The target was a DNA alkylation repair protein.

Target sequence: MLAELENIPAKIMKTIPAIASEWLRLLYQMPEPKRTEIMDVLSTHRSDSVRCWAAYIVGLDQLTLDQKLQRIRFFAADEHFGVREIGWMAVRESVAKEIKESIRILSDWARDDNANIRRFAIEVTRPQGVWAKHIAALKENPEMALPLLEIVKSDPSKYVQDSVGNWLNDAGKSQPEWVLQVCRTWEEESRTKETMRILKRAQRSLTNK

Starting minibinder sequence: SKEEEKRQGAMFELMSSNFEATANAFIRFALKKGYITEKEAEALAKAAKEDPPEFMELLKDNPNAQEGLFEFLQ

The two are predicted to dock like this:
């Protein structure tokens, strides 16, 4: 099994979704104890590239939203930035399809002690995201995510603060008046340096009109 | 769409490589080809070393740099 992993042709390694799709097919040809064993090996592999494959296997699997988020949380906590980024990309379509339920579930993540988990919850729900398909519901009605954002409006982590600021910056490109109102409210309610940093970042594209 | 696939593919390649080394090679290429200014190159280089999420955000906000990245990765 490990030898087969190392023999994957370089051409296939150019596309993480293609590699993950082939792995998913192979895994379903195996009995459940073996599938779990192999997924554990892929998920804890020393190579961040292999852990990216494992994250995308989760995203491509025929799982409920709750099951996908529960499984992807392991990768949301990965030490490697690239694995965390591939992780939210892997589940973003599922998150977008059930955005209200996703916000409900991810609000719990936003309370986690681990900044990587908190940041994942904000990043995966960005209205535009970095080179991602936009989430139309959040571009039209970003207020539905306000309960999620409120949890982290004064987050102590720069990593989380930047994601919150970027989230609001995304929203400001379609709903600028709503973002300006949120910023006014947060400035009044939370006079911390952390919140101020978020608000400055949020408004960076709303420069003097 | 083909443009979305190119962006997604670029993200996959960047995330699955030695990020800082690849980013620095891209910055040198983009600067030489005129896709980015020296000021933009300085900001990208700092982000590549200290803040990889910011590097990605700077690319999101810069269409010319994105064009350079697609050429670099081909």
């Amino acid at each position: 099994m490990l030898a087969e992993l190392e023999n994957i042709p370089a051409k296939i390694m150019k596309t993480i979704p293609a590699i993950a799709s082939e792995w998913l097919r192979l895994l379903y040809q195996m009995p459940e104890p073996k599938r779990t064993e192999i997924m554990d090996v892929l998920s804890t592999h020393r190579s961040d590239s292999v852990r990216c494959w494992a994250a995308y296997i989760v995203g491509l699997d025929q799982l409920t939203l709750d099951q996908k988020l529960q499984r992807i949380r392991f990768f949301a906590a990965d030490e490697h930035f690239g694995v965390r980024e591939i992780g939210w990309m892997a589940v973003r379509e599922s998150v977008a399809k059930e955005i209200k339920e996703s916000i409900r579930i991810l609000s719990d993540w936003a309370r986690d002690d681990n900044a990587n988990i908190r940041r994942f919850a904000i990043e995966v729900t960005r209205p535009q995201g970095v080179w991602a398909k936009h989430i139309a519901a959040l571009k039209e009605n970003p207020e539905m995510a306000l309960p999620l954002l409120e949890i982290v409006k004064s987050d102590p982590s720069k990593y989380v603060q930047d994601s919150v600021g970027n989230w609001l910056n995304d929203a400001g490109k379609s709903q600028p008046e709503w973002v300006l109102q949120v910023c006014r409210t947060w400035e009044e309610e939370s006079r911390t340096k952390e919140t101020m940093r978020i608000l400055k970042r949020a408004q960076r594209s709303l420069t003097n009109k | 769409s083909k443009e979305e696939e190119k962006r997604q593919g670029a993200m996959f390649e960047l995330m699955s490589s030695n990020f800082e080394a690849t980013a620095n090679a891209f910055i040198r290429f983009a600067l030489k080809k005129g896709y980015i200014t020296e000021k933009e190159a300085e900001a990208l280089a700092k982000a590549a070393k200290e803040d990889p999420p910011e590097f990605m955000e700077l690319l999101k906000d810069n269409p010319n740099a994105q064009e350079g990245l697609f050429e670099f990765l081909q």

All structures and binding effects described here were predicted by computation rather than measured in a laboratory.

## Round 1: positions 15 and 60

The binder bearing leucine in place of Met15 and arginine in place of Lys60 was predicted to engage the target less tightly than the starting design, which remained the running best. Leu15 exchanged the target's Gly82 for Met89, while Arg60 moved a hydrogen bond from the target's Gln128 to the Gly129 backbone. Their effects could not be separated.

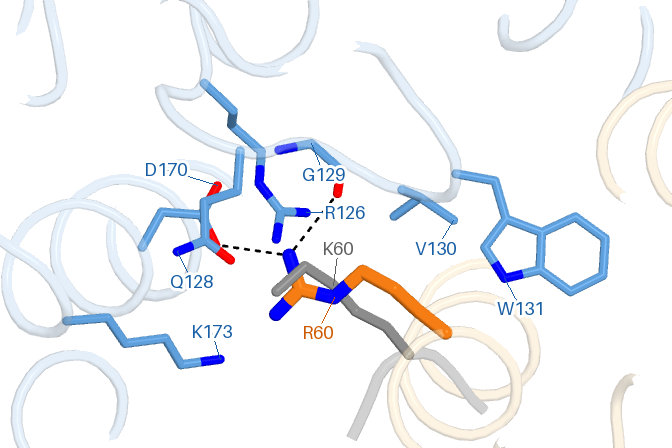
Arginine (orange) in place of Lys60 (gray), with target residues in blue, including Gln128, Gly129 and Asp170. Dashes in these pictures mark polar contacts in a single prediction; the text follows the consensus of the predictions, so the two can differ.

## Round 2: positions 17 and 60

Modelling suggested that arginine in place of both Ser17 and Lys60 greatly hindered recognition of the target. Loop position 17, previously without a stable contact, only grazed the target's Ala10. Arg60 retained the salt bridge to the target's Asp170, so the contacts offered little explanation.

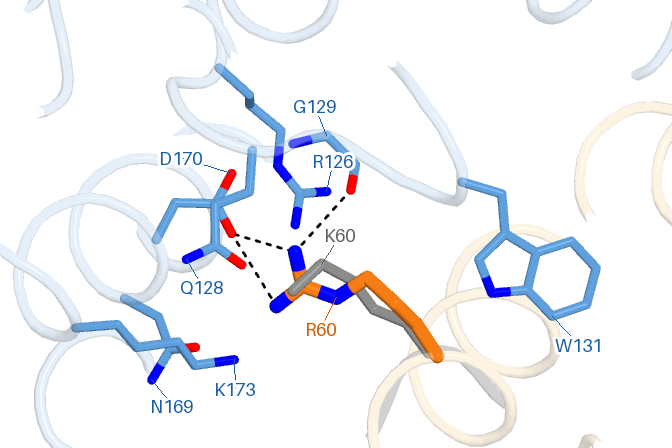
Arginine in place of Lys60, with target Gly129, Trp131 and Asp170.

## Round 3: positions 18 and 60

With aspartate in place of Asn18 and arginine in place of Lys60, predicted affinity came out ahead, and both mutations entered the running best. Neither residue at position 18 made a lasting contact. Arginine kept the salt bridge to the target's Asp170, hydrogen-bonded to its Gly129 backbone and reached Trp131. Its broad guanidinium group may have suited this site, although neither mutation was tested alone.

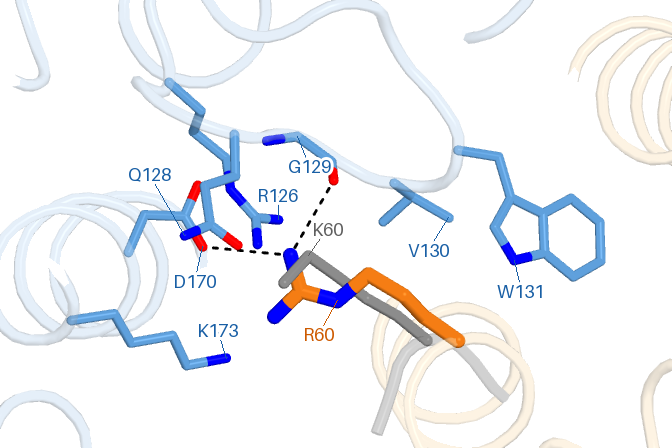
Arginine in place of Lys60, with target Gly129, Val130, Trp131 and Asp170.

## Round 4: positions 11 and 59

Phenylalanine in place of Met11, with tyrosine in place of Leu59, was flagged for a possible large loss of affinity. Tyr59 still lay against the target's Trp131, but binder residues 11 and 69 lost contact with it. Two added aromatic rings may have crowded this tryptophan.

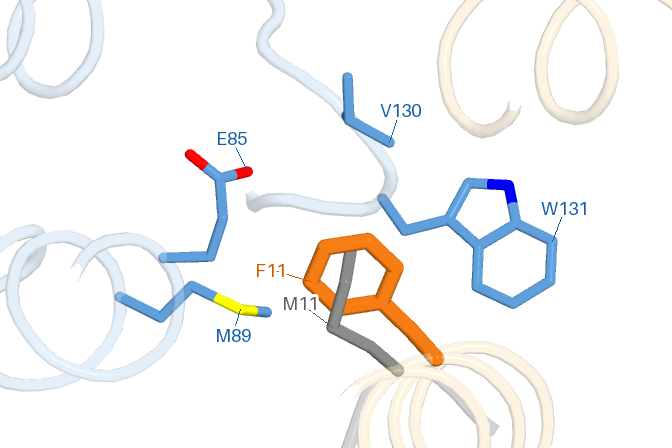
Phenylalanine in place of Met11, with target Met89, Val130 and Trp131.

## Round 5: positions 5 and 60

Threonine in place of Glu5 and histidine in place of Arg60 were expected to make a looser binder than the running best. Position 5 had no persistent partner before or after. Histidine, shorter and mostly neutral, retained the target's Val130 but lost Gly129, Trp131 and the Asp170 salt bridge, a plausible source of the decline.

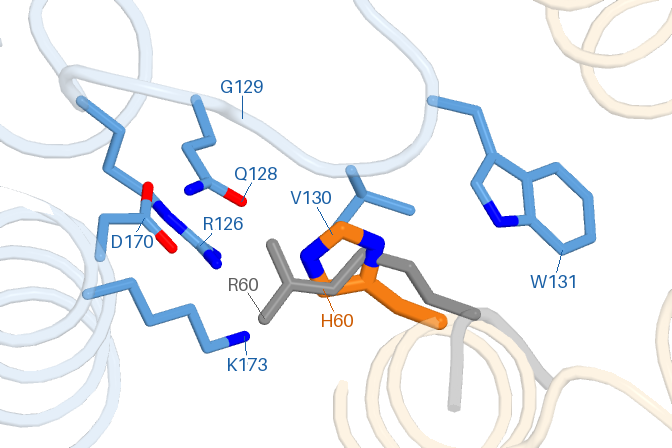
Histidine in place of Arg60, with target Val130, Trp131 and Asp170.

## Round 6: position 17

The binder bearing arginine in place of Ser17 was predicted to engage the target far less tightly than the running best. Arginine merely brushed the target's Asp48 and His80, while the binder's Met56 lost contact with target Val130. The mutation thus carried a penalty by itself, though its cause remained unclear.

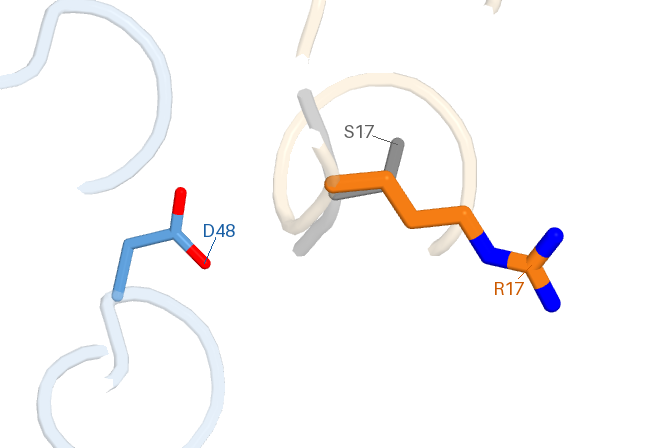
Arginine in place of Ser17, with target Asp48.

## Round 7: positions 15 and 68

Our model suggested that valine in place of Met15, with alanine in place of Gly68, strongly hindered recognition. Methionine had spanned the target's Phe81, Gly82, Glu85 and Ile86, whereas valine here touched only Ile86. Position 68 formed no stable contact. Valine's short, branched side chain, which also suits helices poorly, may have contributed.

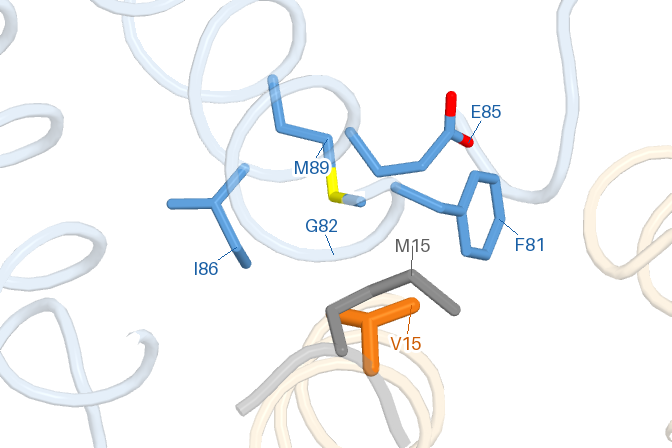
Valine in place of Met15, with target Phe81, Gly82, Glu85 and Ile86.

## Round 8: positions 7 and 15

With alanine in place of Arg7 and valine in place of Met15, computed affinity came out behind the running best. Ala7 still touched the target's Trp131, and this time valine kept methionine's partners. Lost partners therefore could not explain the result, although smaller side chains may have buried less surface.

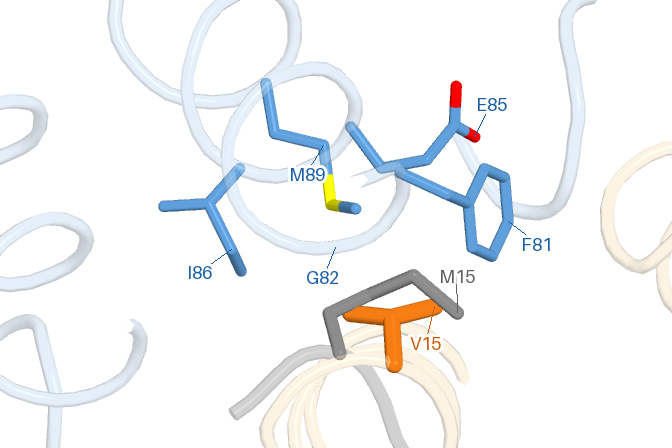
Valine in place of Met15, with target Phe81, Ile86 and Met89.

## Round 9: position 32

Glutamate in place of Lys32 was flagged for a predicted loss of affinity. Neither side chain made steady contact with the target from the binder's second helix, leaving the effect of this charge reversal unexplained.

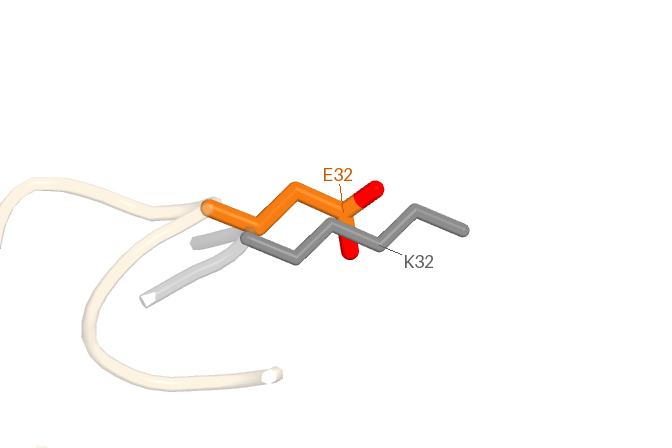
Glutamate in place of Lys32, with no target residue near enough to draw.

## Round 10: position 54

Isoleucine in place of Glu54 was expected to make a much looser binder. From the fourth helix, glutamate had formed a salt bridge with the target's Arg201; isoleucine instead set a nonpolar group against its Asp162. The bridge between binder Asp51 and target Lys158 also disappeared, suggesting that this region depended on charge pairing.

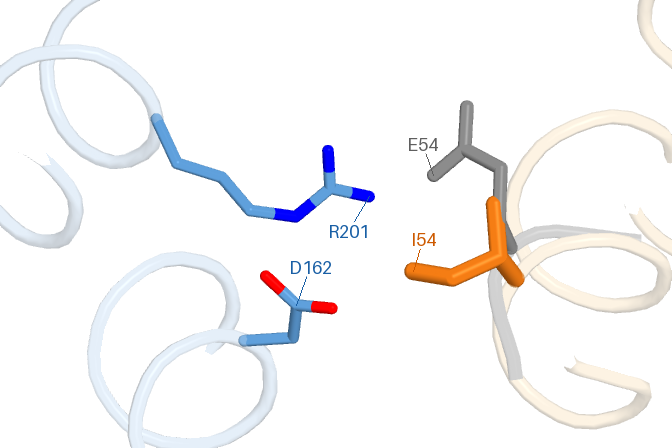
Isoleucine in place of Glu54, with target Asp162 and Arg201.

## Round 11: positions 52 and 54

The binder bearing isoleucine in place of Pro52 and arginine in place of Glu54 was predicted to engage the target far less tightly. Proline had rested against the target's Phe81, and glutamate had paired with its Arg201. The variant could not be placed reliably, so repulsion from Arg201 remained a conjecture.

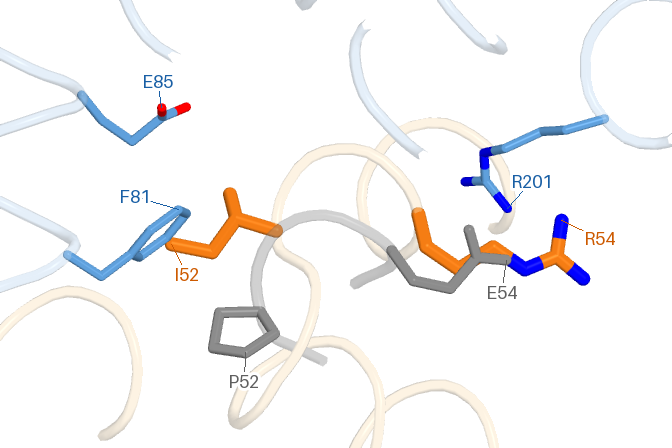
Isoleucine in place of Pro52 and arginine in place of Glu54, overlaid on the earlier pose, with target Phe81 and Arg201.

## Round 12: position 13

Modelling suggested that phenylalanine in place of Glu13 enhanced recognition, and this variant became the running best. Neither residue contacted the target consistently, so the benefit may have been indirect. Elsewhere, binder Met56 gained the target's Phe81 and binder Glu57 a hydrogen bond to its Asn166, although some packing against target Val130 was lost.

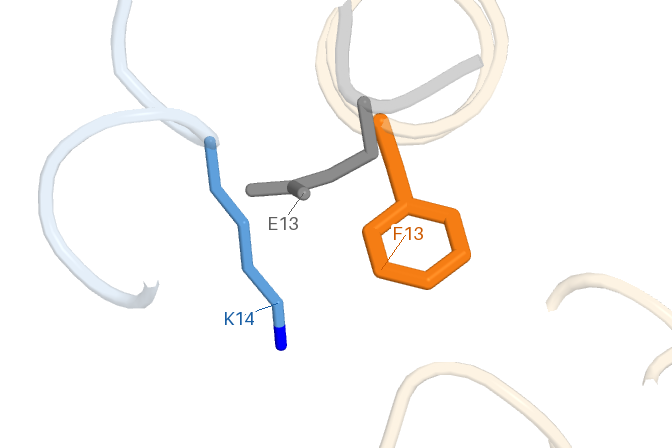
Phenylalanine in place of Glu13, with target Lys14.

## Round 13: positions 13 and 17

With asparagine in place of Phe13 and tyrosine in place of Ser17, predicted affinity came out far behind. These previously unengaged positions reached the target's Ile16 and Ser49, respectively. However, the binder shifted and its Met11 left the target's Met89, so the new contacts may have come at the expense of existing packing.

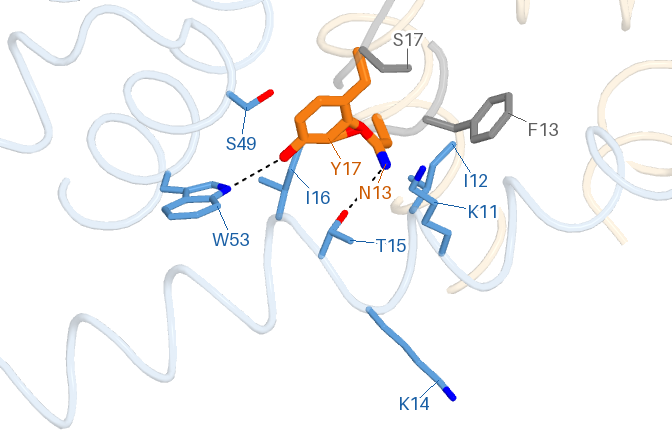
Asparagine in place of Phe13 and tyrosine in place of Ser17, with target Ile16 and Ser49.

## Round 14: positions 60 and 66

Tyrosine in place of Arg60, with valine in place of Gln66, was flagged for a computed loss of affinity. Tyrosine hydrogen-bonded to the target's Gln128 but gave up Arg126, Trp131 and Asp170, while position 66 lost only glancing contacts. As with histidine, the missing salt bridge may have mattered.

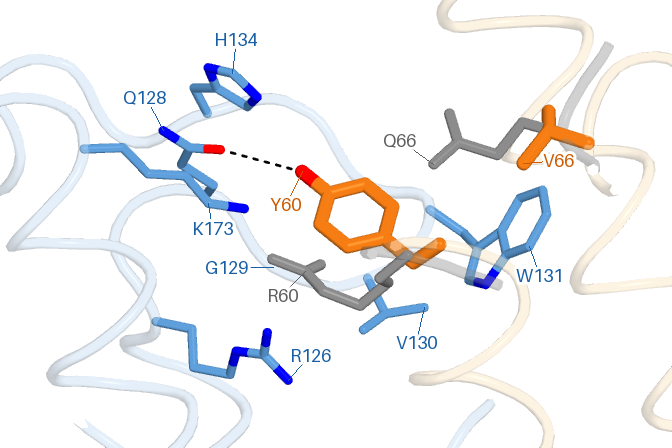
Tyrosine in place of Arg60 and valine in place of Gln66, with target Gln128, Val130 and Trp131.

## Round 15: positions 57 and 61

Tryptophan in place of both Glu57 and Asp61 was expected to make a far looser binder. Both acids had formed salt bridges with the target's Arg204, and Glu57 also with its Arg126. The rings lay against target Asn166, Asn169, Lys173 and Arg204, but packing apparently could not replace charge pairing on this basic surface.

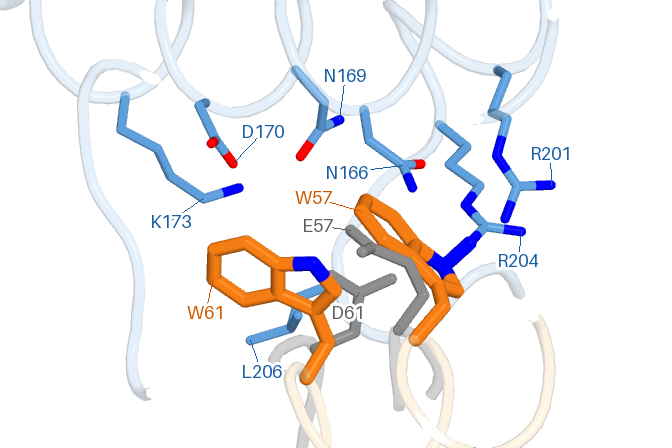
Tryptophan in place of Glu57 and Asp61, with target Asn166, Lys173 and Arg204.

## Round 16: position 15

The binder bearing leucine in place of Met15 was predicted to engage the target more tightly and became the running best. The pose shifted: leucine left the target's Phe81, Gly82 and Glu85 to lie against Ile16 and Ile86, while binder Lys6 reached target Val130. Leucine plausibly suited these aliphatic partners. The contrast with round 1 suggested that its value depended on the surrounding sequence.

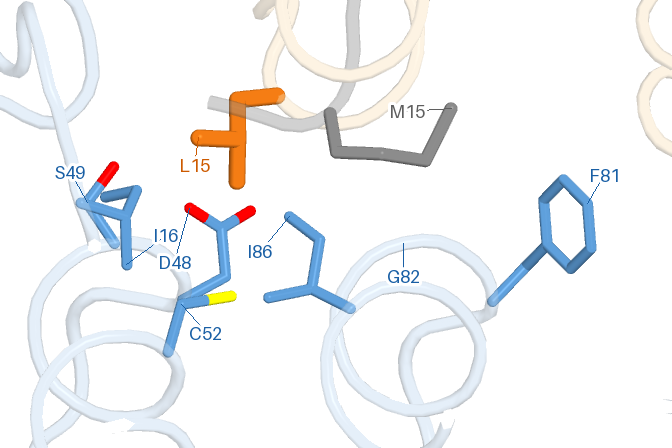
Leucine in place of Met15, with target Ile16, Phe81 and Ile86.

## Round 17: position 68

Our model suggested that alanine in place of Gly68 left recognition about the same, and the mutation was not retained. This fifth-helix position had no regular target contact in either form, consistent with its tolerating an added methyl group.

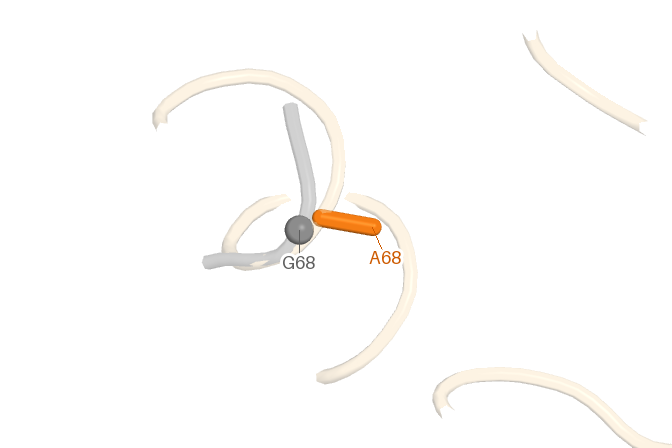
Alanine in place of Gly68, with no target residue near enough to draw.

## Round 18: position 13

With leucine in place of Phe13, computed affinity came out far behind the running best. Leucine gained the target's Ile12, but the binder moved, separating its Glu3 from target Ala132 and Lys133, and its Lys6 from target Val130. Phenylalanine may therefore have helped to position the first helix.

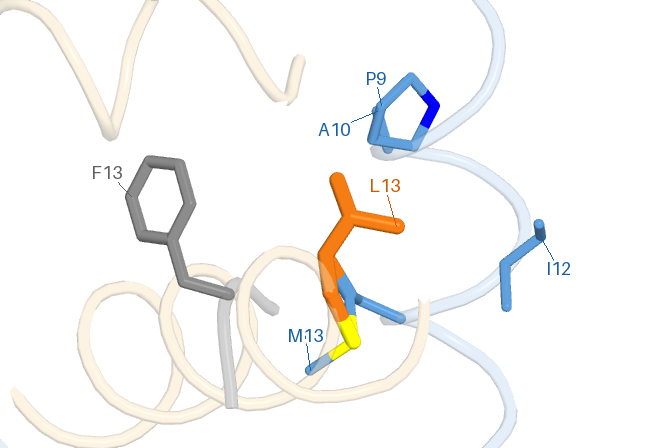
Leucine in place of Phe13, with the earlier binder overlaid on the new pose, beside target Ile12 and Met13.

## The resulting design

The best design overall came from round 16 and was predicted to bind far better than the starting design. It carried Phe13, Leu15, Asp18 and Arg60, and its interface was modelled with confidence.

Final sequence: SKEEEKRQGAMFFLLSSDFEATANAFIRFALKKGYITEKEAEALAKAAKEDPPEFMELLRDNPNAQEGLFEFLQ

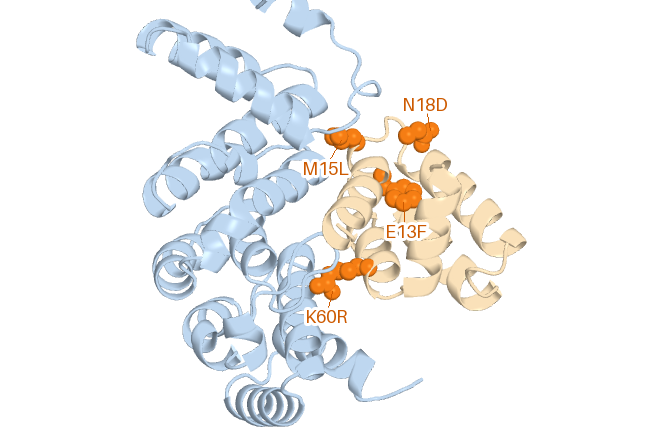
The final complex, with the target pale blue, the binder pale orange and the mutated side chains as orange spheres.

The predictions favored a hydrophobic center bordered by paired charges. In the final pose, binder Met11, Leu14 and Leu15 covered the target surface around Ile86, while binder Pro53, Met56 and Leu59 packed against the target's Phe81, Trp131 or both. Acidic side chains suited binder positions 51, 54, 57 and 61, opposite the target's Lys158, Arg201, Arg126, Arg204 and Lys173. Position 60 favored a long, positive side chain able to reach target Asp170, and position 13 favored phenylalanine despite its lack of a steady contact.

The predictions argued against replacing the interface acids with nonpolar or basic residues, placing bulky residues at position 17, and reversing the charge at position 32. Valine at 15, aromatic residues at 11 and 59, and histidine or tyrosine at 60 were also disfavored, although these were examined only in paired mutations.